# Editing an antibody Fv against an excisionase family protein

The surface this antibody Fv covers lies on an excisionase family DNA-binding protein from Mycobacteriales. A helix displays phenylalanine, isoleucine and alanine, then runs into a loop containing glycine, glutamate and arginine. Nearby strands add a lysine and an arginine, and another helix contributes a further arginine.

Target sequence: MSHKALNKSHYRTYGDAMTENSAEQVARLHRIDSARERLGIGRSKIFELIASGELRSVKIGRTRLIPESAIIELIDRLENGVA

Starting Fv: VH: QVQLVQSGAEVKKPGSSVKVSCKASGGSFSDATYHWVRQAPGQGLEWMGEILPDFGVTDYNQRFKGRVTITADESTSTAYMELSSLRSEDTAVYYCARRSLEVYKHALDIWGQGTLVTVSS VL: DIVMTQTPLSLSVTPGQPASISCRSSQSVRLSKSTNVLHWYLQKPGQSPQLLIYEASNRASGVPDRFSGSGSGTDFTLKISRVEAEDVGVYYCMQSLGGKRTFGQGTKLEIK

All structures and affinity changes described here come from computation, and none has been measured. Each variant makes one edit to the current lead, the best design so far, which at first is the starting Fv. Residues are numbered sequentially along each chain, without an antibody numbering scheme.

## Light-chain Arg30Trp

With light-chain Arg30Trp, in CDR-L1, predicted affinity stays about the same. The arginine only grazes Val82 and Ala83 at the target's C-terminus, and the tryptophan grazes Val82 alone. A large aromatic ring usually helps when it has a surface to lie against, and here it appears to find very little. The edit is not kept.

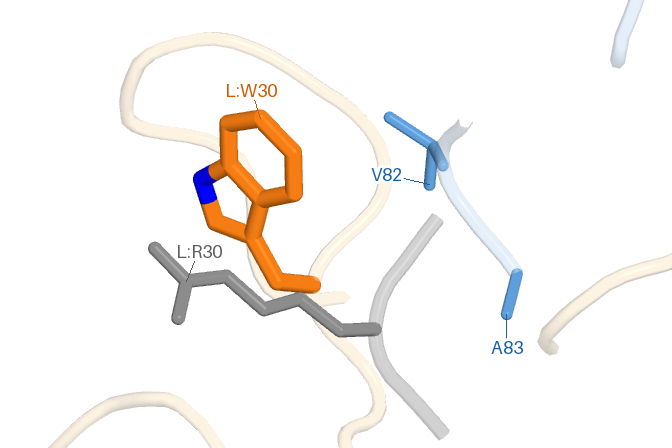
Light-chain Arg30Trp near target Val82 and Ala83, with the old side chain in gray, the new one in orange and target residues in blue. In every panel, a dashed line is a polar contact in that particular model; the text counts only contacts that most of the models share.

## Heavy-chain Leu101Trp

Heavy-chain Leu101Trp, in CDR-H3, makes predicted affinity fall sharply. The leucine lies just within reach of target Ile50, Ser57 and Arg64. The tryptophan variant cannot be placed reliably on the target, so its contacts are unknown. One possibility is that the space between helix and strand accommodates leucine but not a rigid double ring. Leucine stays.

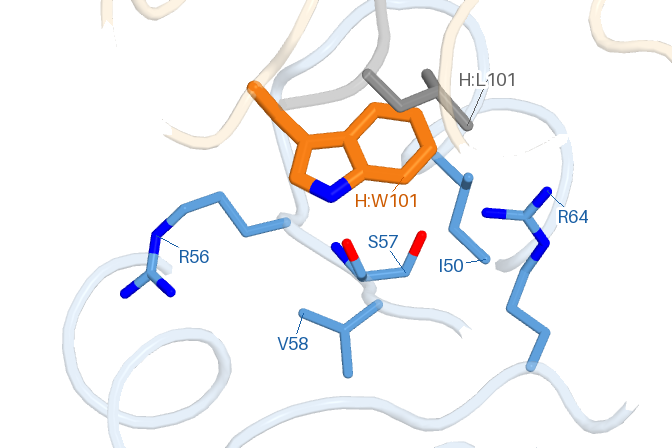
Heavy-chain Leu101Trp with target Ile50, Arg56, Ser57, Val58 and Arg64.

## Heavy-chain Phe55Tyr

Heavy-chain Phe55Tyr, in CDR-H2, leaves predicted affinity essentially unchanged. Both rings rest against Phe47 on the target's helix. Tyrosine preserves the aromatic contact, but its hydroxyl gains no evident partner, which may explain the tie. The current lead keeps phenylalanine.

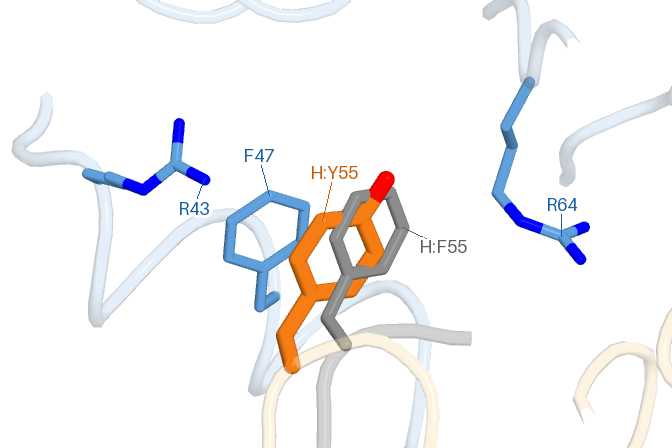
Heavy-chain Phe55Tyr beside target Arg43, Phe47 and Arg64.

## Heavy-chain Leu52Val

After heavy-chain Leu52Val, also in CDR-H2, predicted affinity falls. Leucine sits against target Ala51, whereas the valine variant yields no trustworthy bound structure to compare. Alanine projects only a methyl group, so its partner has to supply most of the reach. Valine, one carbon shorter and branched nearer the backbone, probably covers this patch less well. The edit is dropped.

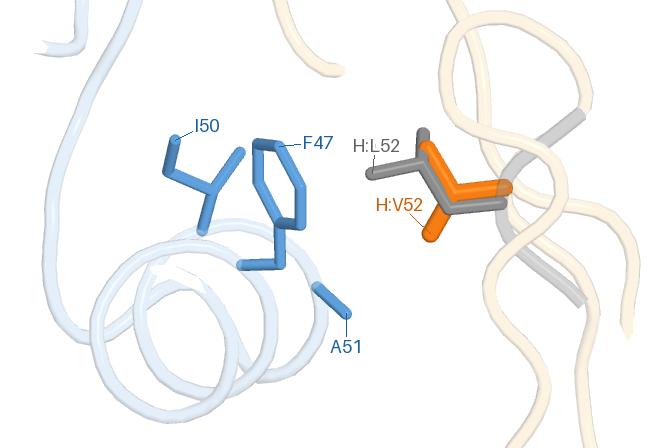
Heavy-chain Leu52Val with target Phe47, Ile50 and Ala51.

## Light-chain Arg30Leu

Light-chain Arg30Leu produces no clear change in predicted affinity. Arginine's glancing contacts with target Val82 and Ala83 disappear, and leucine makes no lasting contact of its own. Next door, light-chain Leu31 gains a backbone hydrogen bond to target Arg77, without any apparent net benefit. The current lead is unchanged.

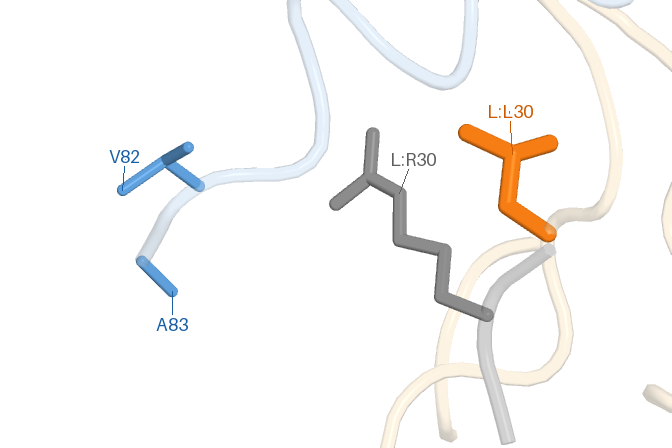
Light-chain Arg30Leu near target Val82 and Ala83.

## Light-chain Arg30Ser

For light-chain Arg30Ser, predicted affinity holds level. Serine brushes target Ala83 and no longer reaches Val82, while heavy-chain Arg99 gains a hydrogen bond to the backbone of target Ile50. Charged, aromatic, aliphatic and small polar side chains all fare alike at light-chain position 30, suggesting that it lies at the rim and contributes little. Arginine remains.

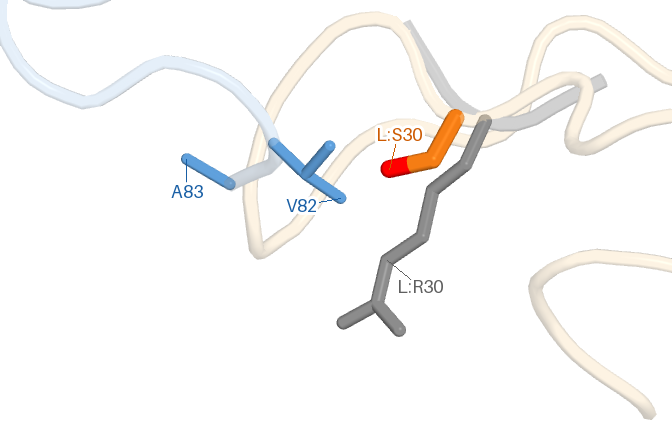
Light-chain Arg30Ser alongside target Val82 and Ala83.

## Heavy-chain Phe55Val

The heavy-chain Phe55Val variant matches the current lead in predicted affinity. Valine still meets target Phe47, as the ring did, and heavy-chain Arg99 again picks up a hydrogen bond to the backbone of target Ile50. Together with the tyrosine variant, this suggests that a nonpolar contact is sufficient here, whether aromatic or not. The edit is not carried forward.

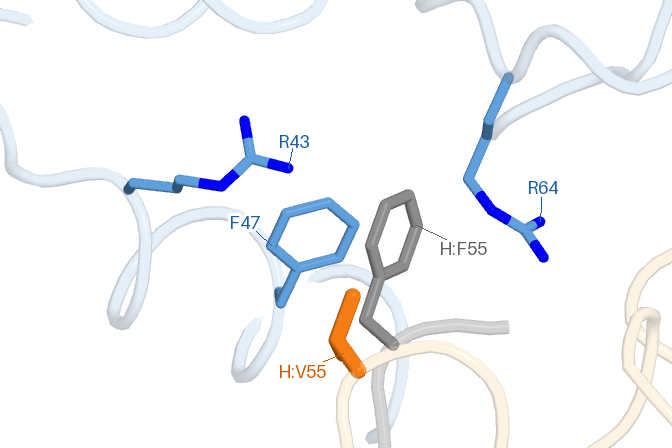
Heavy-chain Phe55Val with target Arg43, Phe47 and Arg64.

## Heavy-chain Lys105Tyr

With heavy-chain Lys105Tyr, in CDR-H3, predicted affinity hardly moves. The lysine lies against target Arg56, bringing two positive charges close together. Tyrosine keeps the contact and removes the like-charge pairing. That would ordinarily be expected to help, and the contacts do not show why it fails to. The current lead stands.

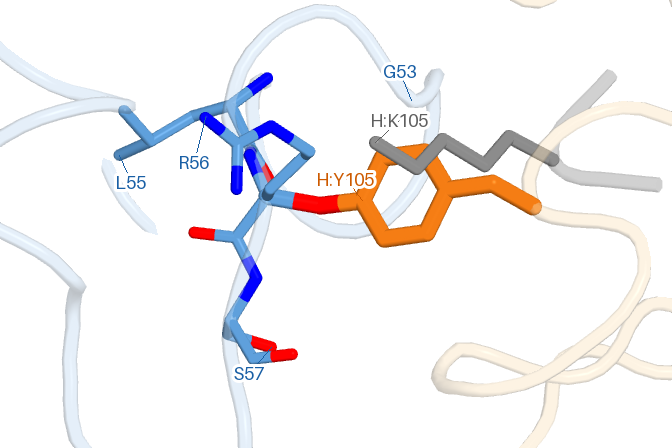
Heavy-chain Lys105Tyr beside target Gly53, Leu55, Arg56 and Ser57.

## Heavy-chain Asp54Glu

Heavy-chain Asp54Glu, in CDR-H2, makes predicted affinity rise. Aspartate forms a salt bridge with target Arg64. Glutamate bridges to both Arg64 and Lys59 on the target's strands, and also lies against Arg64.

The charge is the same, so the benefit probably comes from the extra methylene, which gives the carboxylate more reach and adds some packing surface. Heavy-chain Ser30 loses its backbone hydrogen bond to target Arg64, apparently an affordable cost. This variant becomes the current lead.

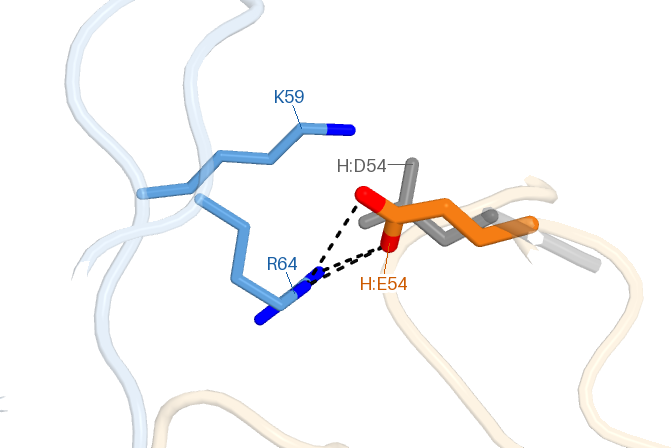
Heavy-chain Asp54Glu with target Lys59 and Arg64.

## Light-chain Leu31Phe

When light-chain Leu31Phe is added in CDR-L1, predicted affinity rises. Leucine rests on target Arg77, and phenylalanine holds that contact while extending to target Glu54. Although both target residues are charged, their side chains contain methylene groups, and arginine also has a flat guanidinium face. An aromatic ring plausibly covers such surfaces better than leucine does. The edit joins heavy-chain Asp54Glu in the current lead.

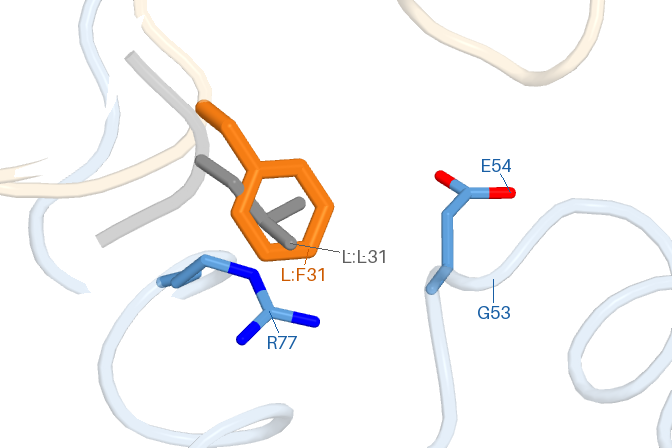
Light-chain Leu31Phe near target Gly53, Glu54 and Arg77.

## Heavy-chain Glu102Ile

Heavy-chain Glu102Ile, in CDR-H3, leaves predicted affinity about where it was. Glutamate only skims target Val58 and Lys59, and isoleucine skims Ser57 instead. Despite the nearby lysine, the glutamate forms no salt bridge, which may be why its charge is dispensable. Isoleucine adds no substantial packing and is not adopted.

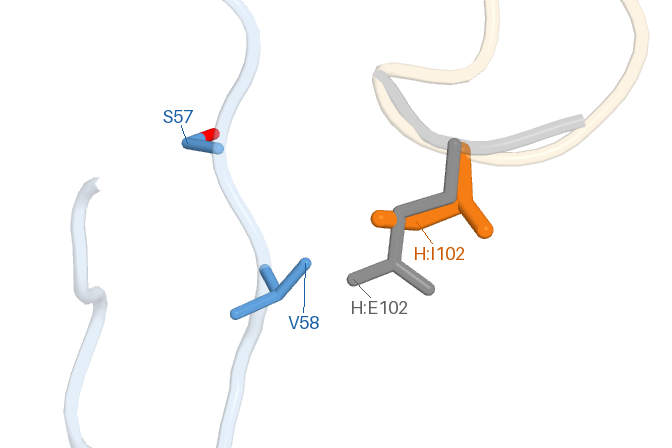
Heavy-chain Glu102Ile with target Ser57 and Val58, showing the old binder superimposed on the new pose.

## Heavy-chain Lys105Thr

With heavy-chain Lys105Thr, predicted affinity rises. In the current lead the lysine no longer has a consistent contact with the target, and threonine has none either. The differences appear elsewhere: heavy-chain Tyr104 gains a hydrogen bond to the backbone of target Gly53, while heavy-chain Asp31 loses a salt bridge with target Lys59.

The effect therefore seems indirect, perhaps because a short, branched residue helps CDR-H3 position its neighboring tyrosine. Charge removal alone is a doubtful explanation, since heavy-chain Lys105Tyr also removes it without benefit, albeit in an earlier lead. Threonine is carried forward.

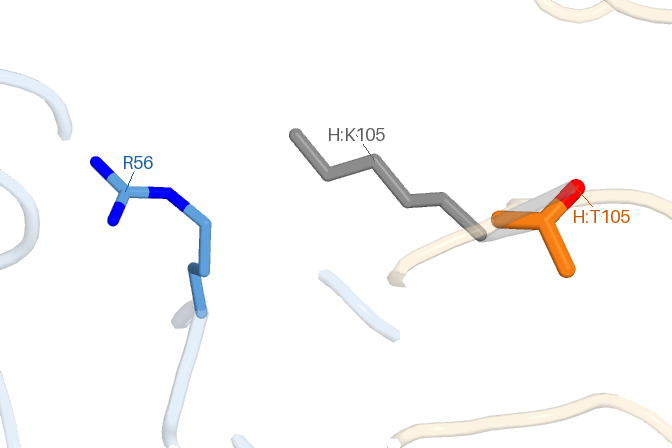
Heavy-chain Lys105Thr and target Arg56.

## Light-chain Ser32Phe

Light-chain Ser32Phe, in CDR-L1, brings a fall in predicted affinity. Serine lightly touches target Arg77 and Val82, whereas phenylalanine presses against target Glu73, Asp76 and Arg77. The broader contact does not by itself explain the loss. The ring may screen acidic groups from water without offering them a polar partner, or its bulk may shift the binder. The current lead retains serine.

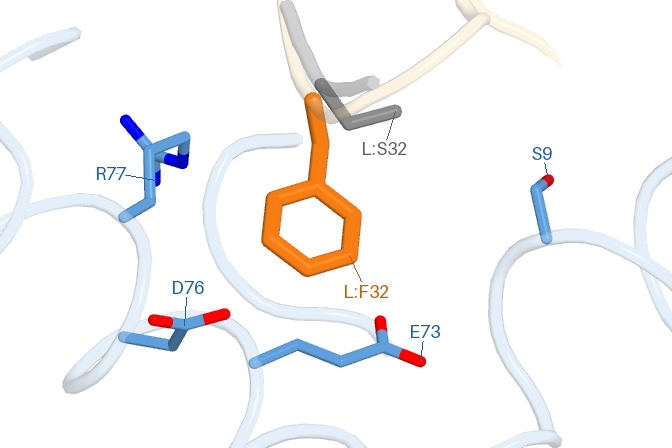
Light-chain Ser32Phe with target Ser9, Glu73, Asp76 and Arg77, showing the old binder superimposed on the new pose.

## Light-chain Phe31Pro

After light-chain Phe31Pro, predicted affinity falls steeply. Phenylalanine's packing against target Glu54 and Arg77 shrinks to a faint contact with Arg77. Proline curls back onto its own backbone, so it offers little reach and may also distort CDR-L1. The order of phenylalanine, then leucine, then proline in contact with this patch supports a role for side-chain coverage. Phenylalanine stays.

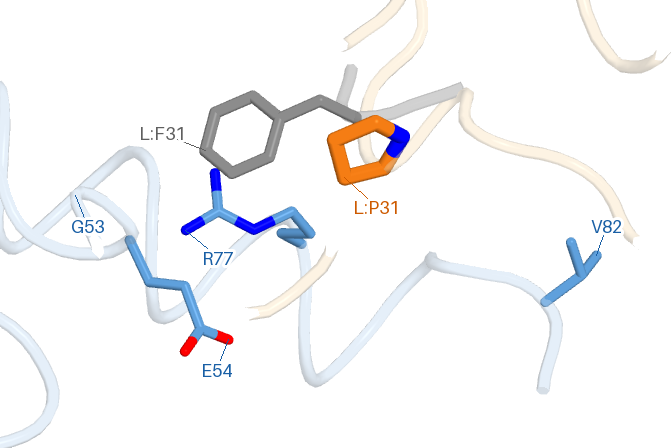
Light-chain Phe31Pro near target Gly53, Glu54, Arg77 and Val82.

## Heavy-chain Leu52Val in the current lead

Heavy-chain Leu52Val, repeated in this background, causes a large fall in predicted affinity. Leucine now contacts both Ile50 and Ala51 of the target, while valine reaches only Ala51. Heavy-chain Phe55 gains contact with target Ile50, but heavy-chain Thr33 loses its contact with target Ala51. The shorter side chain seems to unsettle the packing around the helix, consistent with its earlier result. Leucine is retained.

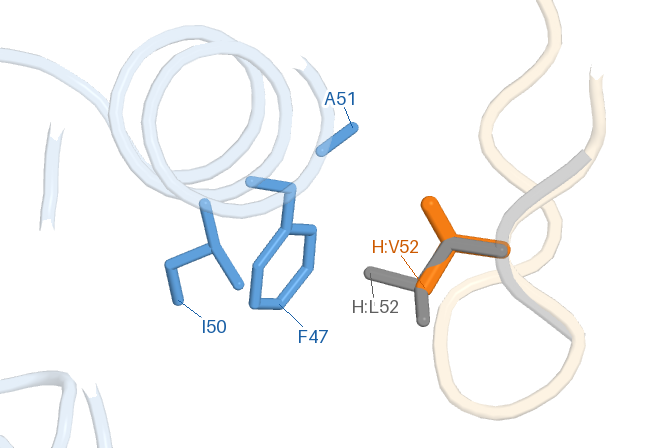
Heavy-chain Leu52Val beside target Phe47, Ile50 and Ala51.

## The final design

The best design combines heavy-chain Asp54Glu/Lys105Thr with light-chain Leu31Phe. Its predicted affinity is far above that of the starting Fv, and its interface is modelled with confidence.

Final Fv: VH: QVQLVQSGAEVKKPGSSVKVSCKASGGSFSDATYHWVRQAPGQGLEWMGEILPEFGVTDYNQRFKGRVTITADESTSTAYMELSSLRSEDTAVYYCARRSLEVYTHALDIWGQGTLVTVSS VL: DIVMTQTPLSLSVTPGQPASISCRSSQSVRFSKSTNVLHWYLQKPGQSPQLLIYEASNRASGVPDRFSGSGSGTDFTLKISRVEAEDVGVYYCMQSLGGKRTFGQGTKLEIK

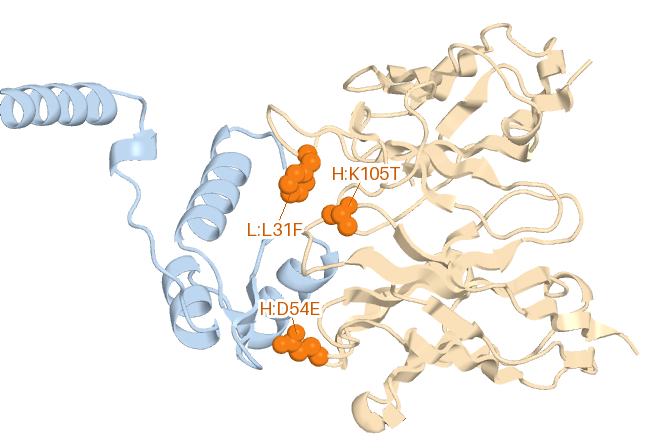
The whole final complex, with the target in pale blue, the binder in pale orange and side chains that differ from the start as orange spheres.

## What this target wants from a binder

On the target's nonpolar helix, the predictions favor hydrophobic side chains with enough reach. Heavy-chain Leu52 covers target Ile50 and Ala51, supported by heavy-chain Thr33. Heavy-chain Phe55 and Val57 meet target Phe47, and position 55 also accepts tyrosine or valine.

On the charged surfaces, they favor glutamate over aspartate at heavy-chain position 54. In the final model it joins heavy-chain Asp31 in salt bridges to target Arg64, although its bridge to Lys59 does not persist. At light-chain position 31, the preference is for an aromatic ring spanning target Glu54 and Arg77.

CDR-H3 recognizes the target's backbone, with heavy-chain Arg99 hydrogen bonding to target Ala51 and heavy-chain Tyr104 to target Gly53, which heavy-chain His106 also touches. Threonine is favored at heavy-chain position 105, probably as support for this loop.

The edits tried at light-chain position 30 and heavy-chain position 102 make little difference. The predictions argue against shortening heavy-chain Leu52, placing proline at light-chain position 31, and putting bulky aromatics at heavy-chain position 101 or light-chain position 32, where sparse contact is no guarantee that a larger side chain will be tolerated.